An aspartate stands out on one strand of this KTSC domain-containing protein, a negative charge flanked by valine and isoleucine, with tyrosines elsewhere in the site. The binder is a nanobody, numbered sequentially along its chain rather than by an antibody scheme. All structures and outcomes here are model predictions, untested by experiment.

Target: MAHYAYLQNQIVVDIIVGKDENELIDGLDPETYYAIGTPYTVKRTSYNGRIRYNYAGIGYVYDSIRDAFIPPKCHDEAVIDEATCRWTCANSDHDVVFPE

Starting binder: EVQLVESGGGLVEAGGSLRLSCVASGLSDDIRLLAWFRQVPGQEREFVSHILLRAGVTYYADSVKGRFTISRDNAKNAMYLQMNELKPDDTAVYYCAAFRHIPGLLGGGGGSDFWGQGTQVTVSS

The two are predicted to dock like this:
């Protein structure tokens, strides 16, 4: 089984458990199949970093250039760490946990 | 057992407003969204609006966007549809539905969805 994020305007609005990424459903990959007939796009997500940066959480932004799920920005001054695709900030520890 | 009970339908003149309610009980943790559909006899059910339960995100069919507002009251286990600027074309039986997955906008299918009995809305010209 694999996890899939539903996106509205590149923002994660739900996460589901679906078929493995190698399984076709009616001849379609799961990302395509789970998006059919919805206003959302679908992107696979993983805890172990086997695909895309960061496991998706509700409220994360999918960045198609980095191919990453980016958590909400903690401060206006925060800067993305290109190695992790997570925010950094000079003023405090920003290990932000977002509910699913 | 999931139970959905709609109320608030009735007769209203064009340009008027109605507020529909759906009381949802027995929702399991795997329910993803609540939705409103409507149906005119002899036609297929038409998607109206949905609300995603985890994110609170709403979505509307183009035909009702700007006129209808879906909302939720978690304390009362209720979903509402505020219908403003009603038109004769809005006349239908309105159904509340609950889904275990995010279905296609043309309607849910199979045993992963639950439906209420419907409430009649009639908009006179």
């Amino acid at each position: 089984m694999a996890h899939y994020a539903y996106l509205q305007n590149q923002i994660v609005v739900d996460i589901i458990v679906g078929k493995d990424e190698n399984e076709l459903i009616d001849g379609l990959d799961p990302e395509t199949y789970y998006a059919i007939g919805t206003p959302y796009t679908v992107k696979r997500t993983s805890y172990n970093g086997r695909i895309r940066y960061n496991y998706a959480g509700i409220g994360y932004v999918y960045d198609s250039i980095r191919d990453a799920f980016i958590p909400p920005k903690c401060h206006d001054e925060a800067v993305i760490d290109e190695a992790t695709c997570r925010w950094t900030c000079a003023n405090s520890d920003h290990d932000v946990v977002f509910p699913e | 057992e999931v139970q959905l009970v709609e109320s608030g339908g009735g007769l209203v003149e064009a340009g008027g407003s109605l507020r529909l309610s759906c009381v949802a009980s027995g929702l399991s943790d795997d329910i993803r969204l609540l939705a409103w559909f409507r149906q005119v006899p002899g036609q297929e059910r038409e998607f109206v609006s949905h609300i995603l339960l985890r994110a609170g995100v709403t979505y509307y069919a183009d035909s009702v966007k700007g006129r209808f507002t879906i909302s939720r009251d978690n304390a009362k286990n209720a979903m509402y549809l505020q219908m403003n600027e009603l038109k004769p074309d809005d006349t239908a039986v309105y159904y509340c539905a609950a889904f275990r997955h995010i279905p296609g906008l043309l309607g849910g299918g199979g045993g992963s969805d639950f439906w209420g009995q419907g409430t009649q809305v009639t908009v006179s010209s």

Each design changes the parent, the best binder so far.

## Design 1

R54D replaces a CDR2 arginine that salt-bridges target D14, hydrogen-bonds to the I15 backbone and rests against I58. The model suggests that this leaves affinity far lower than before. No reliable pose emerges, probably because a negative charge now faces D14.

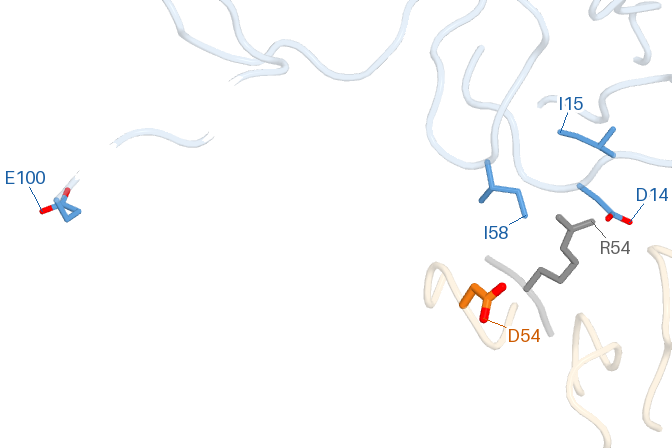
R54D near target D14, I15, I58 and E100, with the old side chain gray, the new orange and the target blue. Here and below, any dashes link polar atoms that lie close in one sampled model; some don't hold up in repeat predictions, and the text doesn't count them.

## Design 2

R32K/A55G/Y59M/L105P changes residues that touch, respectively, target D14 (a salt bridge), V13, P39 and the G37 backbone. As a result, predicted affinity decreases sharply. The binder cannot be placed with confidence, and no single change can be blamed.

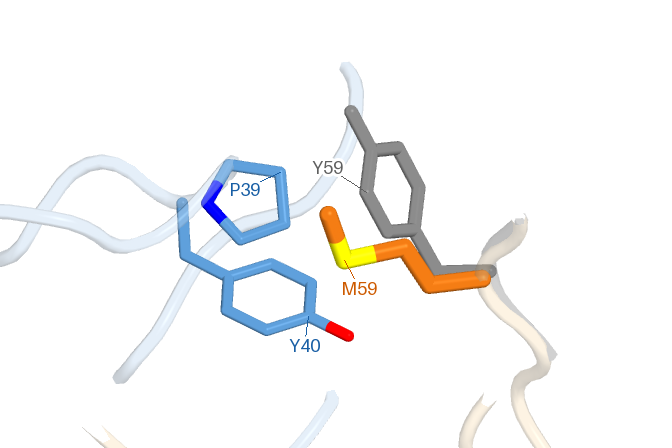
Y59M overlaid on the parent's pose, near target P39 and Y40.

## Design 3

R32W alone replaces the CDR1 arginine paired with target D14. It is expected to weaken binding greatly. The pose is uncertain, plausibly because tryptophan adds bulk and cannot complement the acid.

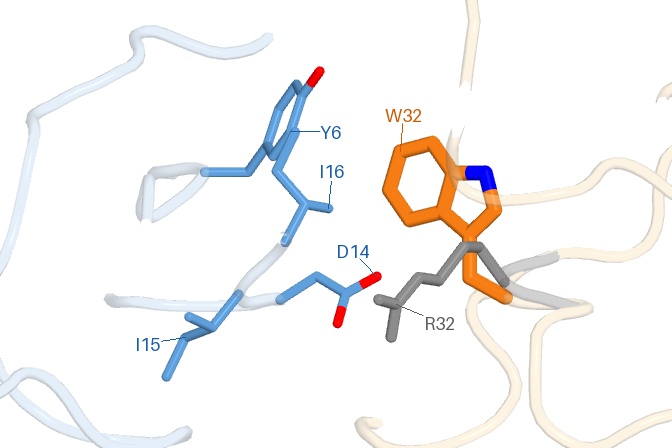
R32W overlaid on the parent's pose, near target D14, I15 and I16.

## Design 4

R32G/Y59L/G104L/L105I alters the partners of target D14, P39 and G37, plus a glycine that grazes the I36–T38 loop. With these in place, the binder is predicted to underperform the parent badly. No dependable pose remains, and losing arginine 32 could be enough to explain that.

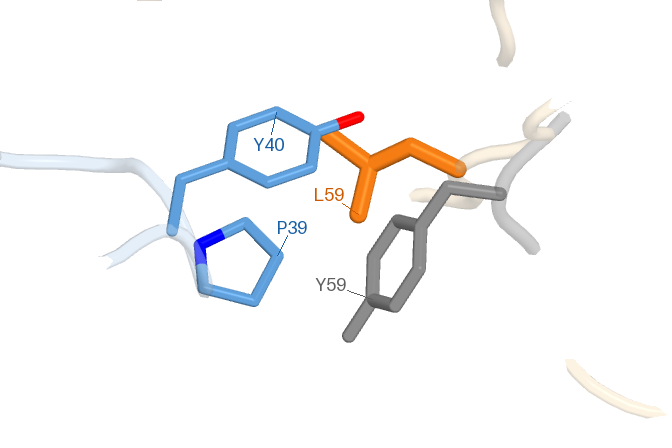
Y59L near target P39 and Y40.

## Design 5

G104R gives a long side chain to the CDR3 glycine that brushes target I36, G37 and T38. Swap it in and the modelled binder binds much like the parent. The arginine lies against target Y33, I36 and G37 but finds no acid, which may be why it adds nothing. The change is dropped.

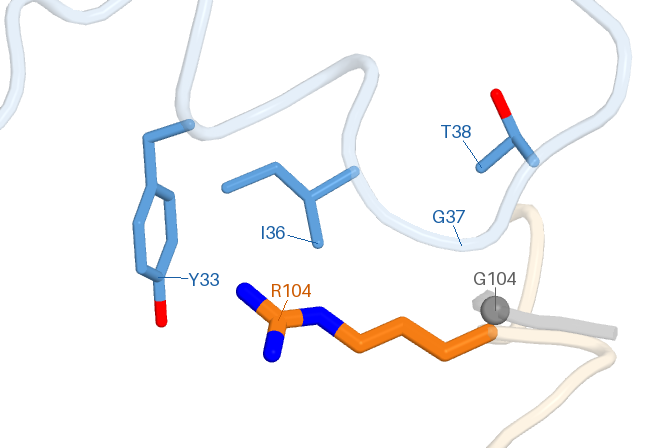
G104R near target Y33, I36, G37 and T38.

## Design 6

G56D changes a CDR2 glycine with no lasting target contact. The predicted binding outcome, relative to the parent, is a gain. The aspartate makes no steady contact either, so the contacts offer no explanation. G56D is carried forward.

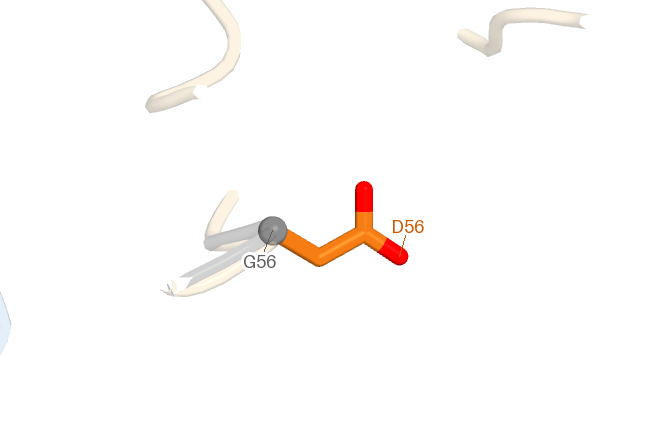
G56D, with no target residue close enough to draw.

## Design 7

L52Y replaces a CDR2 leucine nestled against target V13 and Y40. The model suggests that affinity ends up far lower. No credible pose is found; a rigid aromatic ring may fit this hydrophobic spot less well than leucine.

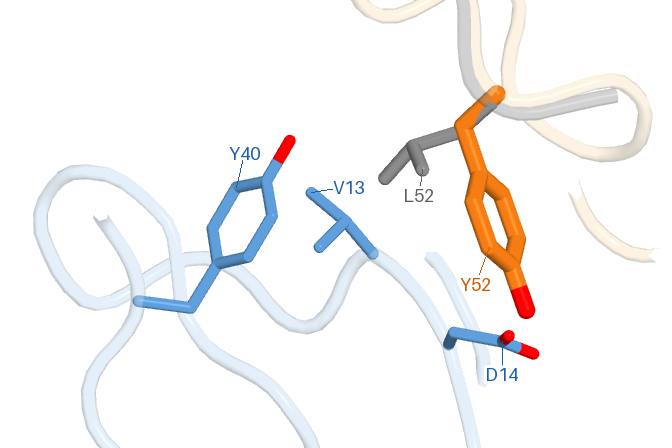
L52Y overlaid on the parent's pose, near target V13, D14 and Y40.

## Design 8

P103G replaces a CDR3 proline that only skims target G37 and T38. As a result, predicted affinity increases. The backbones of binder G103, G104 and L105 now hydrogen-bond to target Y6, I36 and Y33, respectively, and L105 leans on Y33. Binder R54 loses its bond to target I15, and I102 leaves T38. Glycine probably frees the loop to fit the surface, and it supplies the backbone NH that proline lacks. P103G is kept.

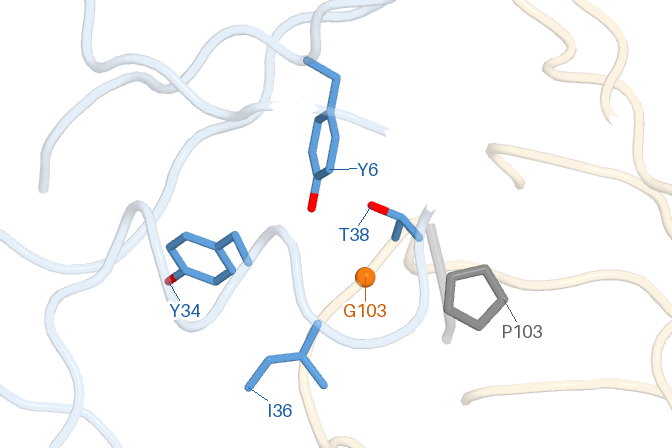
P103G near target Y6, Y34, I36 and T38.

## Design 9

H50D/V57I/G104A/L105Y changes the histidine hydrogen-bonded to target Y40, the valine against V13, and the CDR3 residues bonded to I36 and Y33. The combination is expected to weaken binding severely. The model settles on no pose, and the causes cannot be separated.

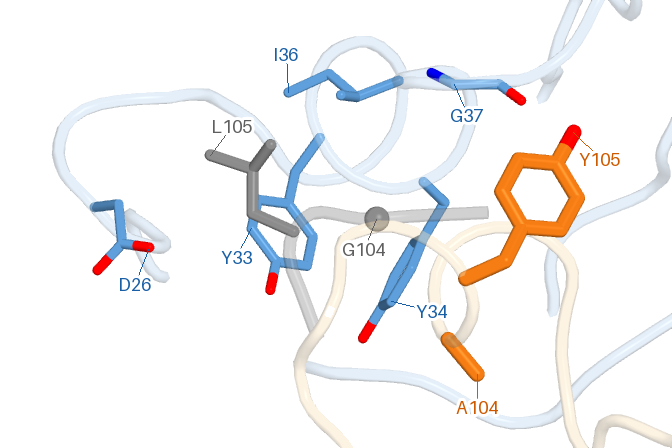
L105Y and G104A overlaid on the parent's pose, near target Y33, Y34, I36 and G37.

## Design 10

L53W enlarges a CDR2 residue with no steady target contact. With it in place, the binder is predicted to fall far short of the parent. The pose becomes unreliable. Contacts do not explain this, though tryptophan might displace the neighboring binder L52 and R54.

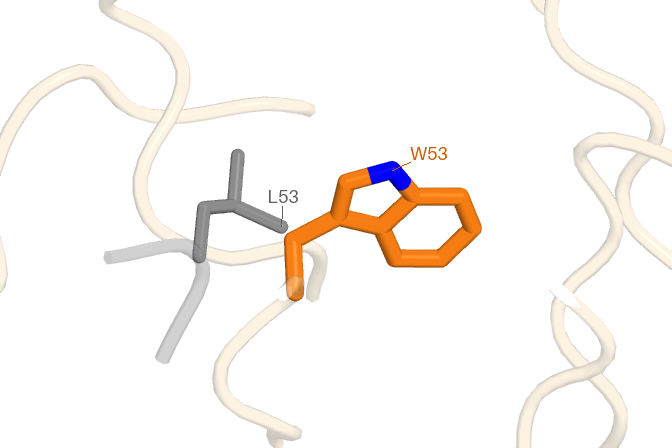
L53W, with no target residue close enough to draw.

## Design 11

D30S/L33A/G103S/L105P changes two CDR1 residues without steady contacts and the CDR3 residues hydrogen-bonded to target Y6 and Y33. Swap these in and the model gives a much weaker binder. S103 only grazes target Y6, I36 and T38, and P105 holds no contact. The lost backbone bonds are a likely cause, although no change is isolated.

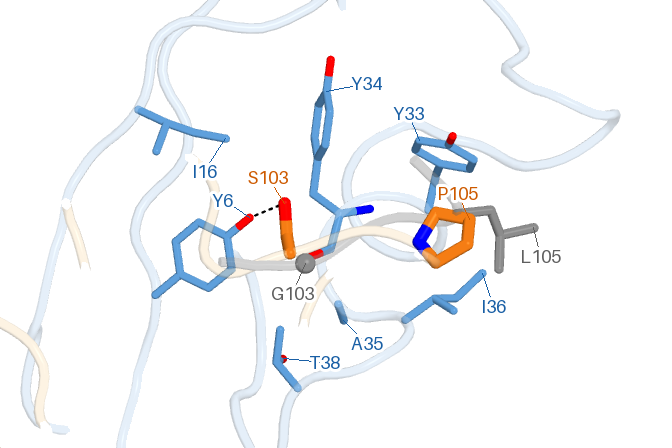
G103S and L105P near target Y6, Y33, I36 and T38.

## Design 12

R32S shortens the arginine that, in this parent, both salt-bridges target D14 and hydrogen-bonds to the I15 backbone. The predicted outcome is a large loss. Serine scarcely reaches D14, and CDR3's backbone bonds to target Y6, I36 and Y33 disappear too. The arginine's reach and charge seem to steady the wider interface.

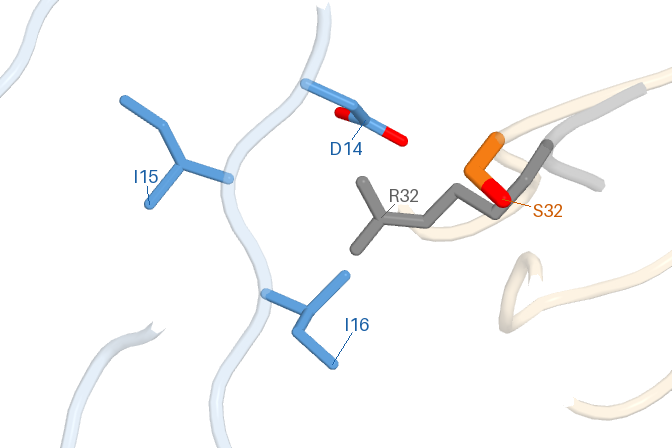
R32S near target D14, I15 and I16.

## Design 13

I102S replaces the CDR3 isoleucine seated against target Y6, D14 and Y40. The model suggests that this leaves affinity far below the parent's. Serine keeps no steady contact, and the same CDR3 backbone bonds vanish. Isoleucine likely acts as a hydrophobic anchor for the loop.

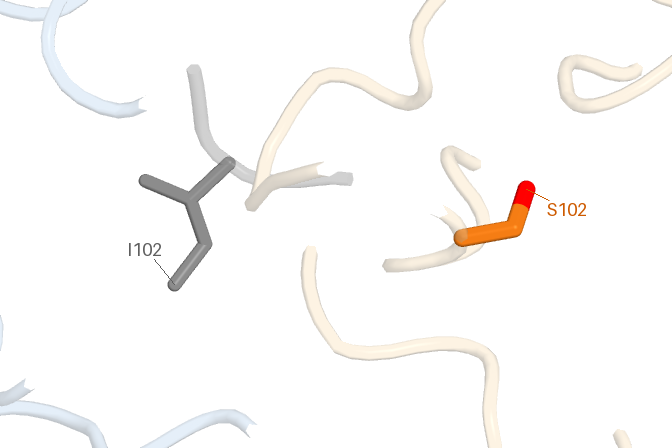
I102S, with the parent overlaid on the new pose and no target residue close enough to draw.

## Design 14

L52I/R54N/L105V/L106I changes the leucine on target V13 and Y40, the arginine on D14 and I58, and two leucines near Y33, the first also touching I36. As a result, computed affinity drops steeply. No trustworthy pose appears. Losing the charge at 54 is a plausible contributor, as in design 1.

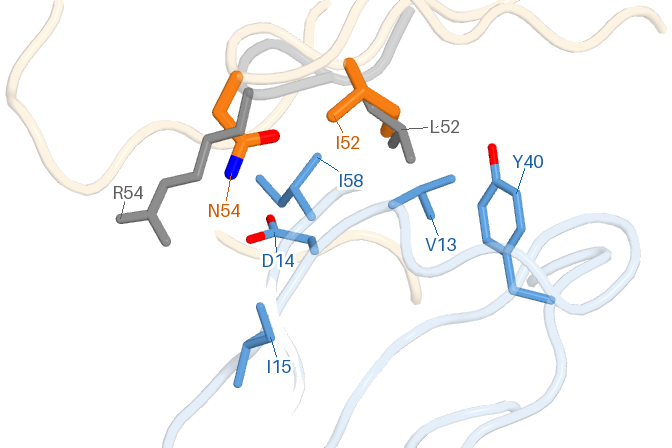
R54N and L52I overlaid on the parent's pose, near target V13, D14, Y40 and I58.

## Design 15

G104V replaces the glycine whose backbone bonds to that of target I36. It is expected to weaken binding. Valine makes no steady contact, binder L105 lets go of target Y33, and the bond to target I15 passes from binder R32 to R54. Arginine was tolerated here before P103G, so either the reshaped loop needs glycine or valine's branching suits it poorly.

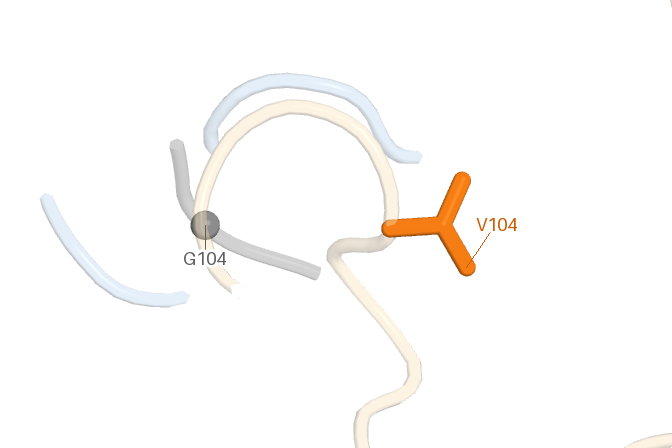
G104V, with the parent overlaid on the new pose and no target residue close enough to draw.

## Design 16

L52W/G104N/L105I/L106D alters the leucine on target V13 and Y40 and the CDR3 stretch along I36 and Y33. With these in place, the modelled binder trails the parent by a wide margin. W52 keeps the leucine's contacts, adds target D14 and hydrogen-bonds to Y40. However, I105 moves to target I16 and Y34, N104 just brushes Y33, and the backbone bonds from binder 103–105 are gone. The new contacts apparently cannot make up for them.

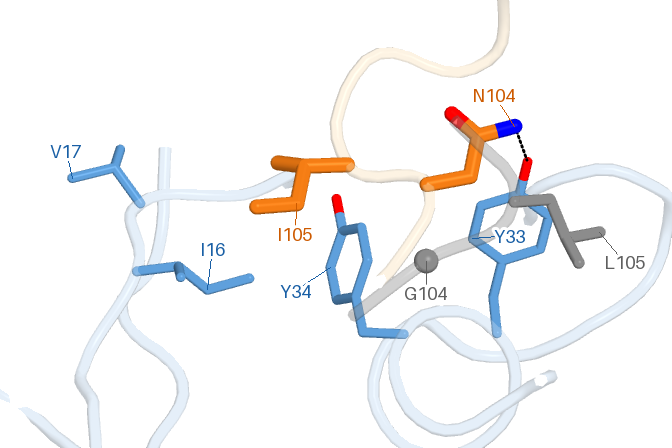
L105I and G104N near target I16, Y33 and Y34, with the parent overlaid on the new pose.

## Design 17

L33A/A55S/L105R/G108L changes the alanine on target V13, the leucine on Y33 and I36, and two residues without steady contacts, 33 and 108. Swap these in and the binder is predicted to be stronger. R105 salt-bridges target D26 while still holding Y33, and S55 hydrogen-bonds to the V13 backbone. Binder L108 grazes target G37, G109 bonds to its backbone, and H50 reaches P39. The added polar pairings plausibly help, but none can take sole credit. All four changes are carried forward.

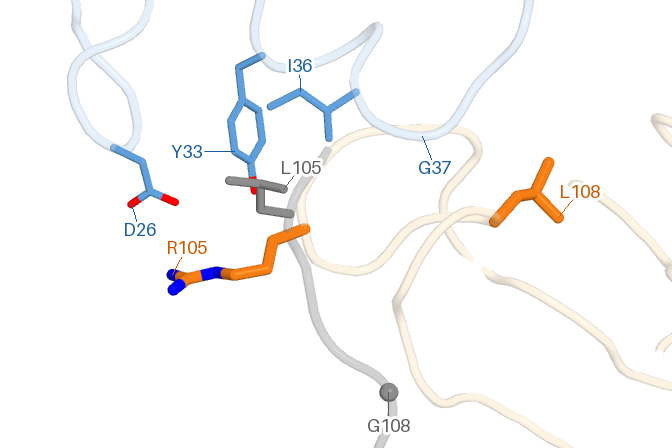
L105R and G108L near target D26, Y33, I36 and G37.

## Design 18

R54K/S55F/G103P/G104F changes the partners of target D14, V13 and Y6, and the glycine now bonded to both Y33 and I36. Against the parent, the computed outcome is a heavy loss. The pose shifts: K54 leaves D14 for target I58 and E100, F55 spreads across V13 and nearby residues, and F104 lies on Y33 and Y34. Hydrophobic contact seems a poor trade for the lost salt bridge and backbone bonds.

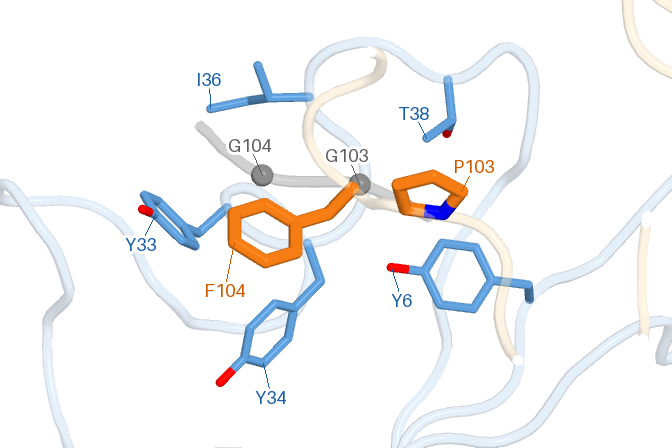
G104F and G103P near target Y6, Y33, Y34 and I36.

## Design 19

R32K/R54Y/S55G/G109S replaces both arginines on target D14 and the residues bonded to the V13 and G37 backbones. The model suggests that this leaves affinity far lower. The binder docks differently, with K32 paired to target D26 and Y54 against I25, D26 and Y33. Without either arginine, D14 probably no longer holds it in place.

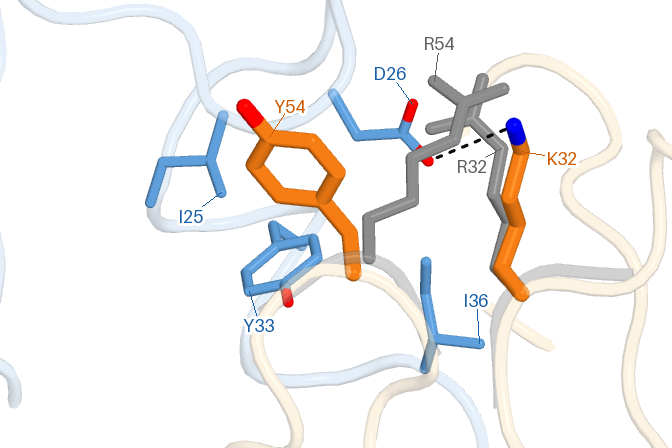
R54Y and R32K near target I25, D26, Y33 and I36, with the parent overlaid on the new pose.

## What the predictions favor

Design 17 is the best overall. It carries L33A/A55S/G56D/P103G/L105R/G108L and is predicted to bind far better than the starting nanobody, with a confidently modelled interface.

Final binder: EVQLVESGGGLVEAGGSLRLSCVASGLSDDIRALAWFRQVPGQEREFVSHILLRSDVTYYADSVKGRFTISRDNAKNAMYLQMNELKPDDTAVYYCAAFRHIGGRLGLGGGSDFWGQGTQVTVSS

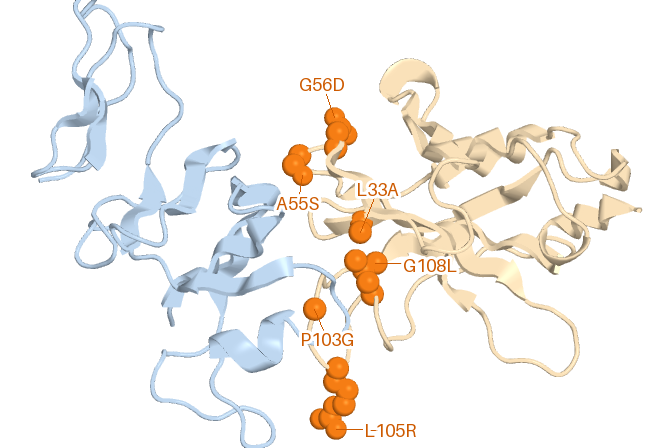
The final complex, with the target pale blue, the binder pale orange and the changed side chains as orange spheres.

The predictions favor arginines at binder 32 and 54, both paired with target D14. Lysine, tried only alongside other changes, does not substitute. They also favor compact hydrophobic side chains: isoleucine at 102 against target Y6 and Y40, and leucine at 52 against V13 and Y40. Binder H50, V57 and Y59 complete the contact with target Y40, V13 and P39, though none is tested alone.

Along target Y6, Y33 and I36, the preferred partner is CDR3 backbone, with glycines at binder 103 and 104. Arginine at 105, reaching target D26, and serine at 55, bonding to V13, belong to the best combination but are not isolated. Aspartate at 56 is favored for no visible reason.

The predictions argue against removing either D14-binding arginine, shrinking 102 to serine, putting large aromatics at 52 or 53, and restricting CDR3 with proline at 103 or valine at 104.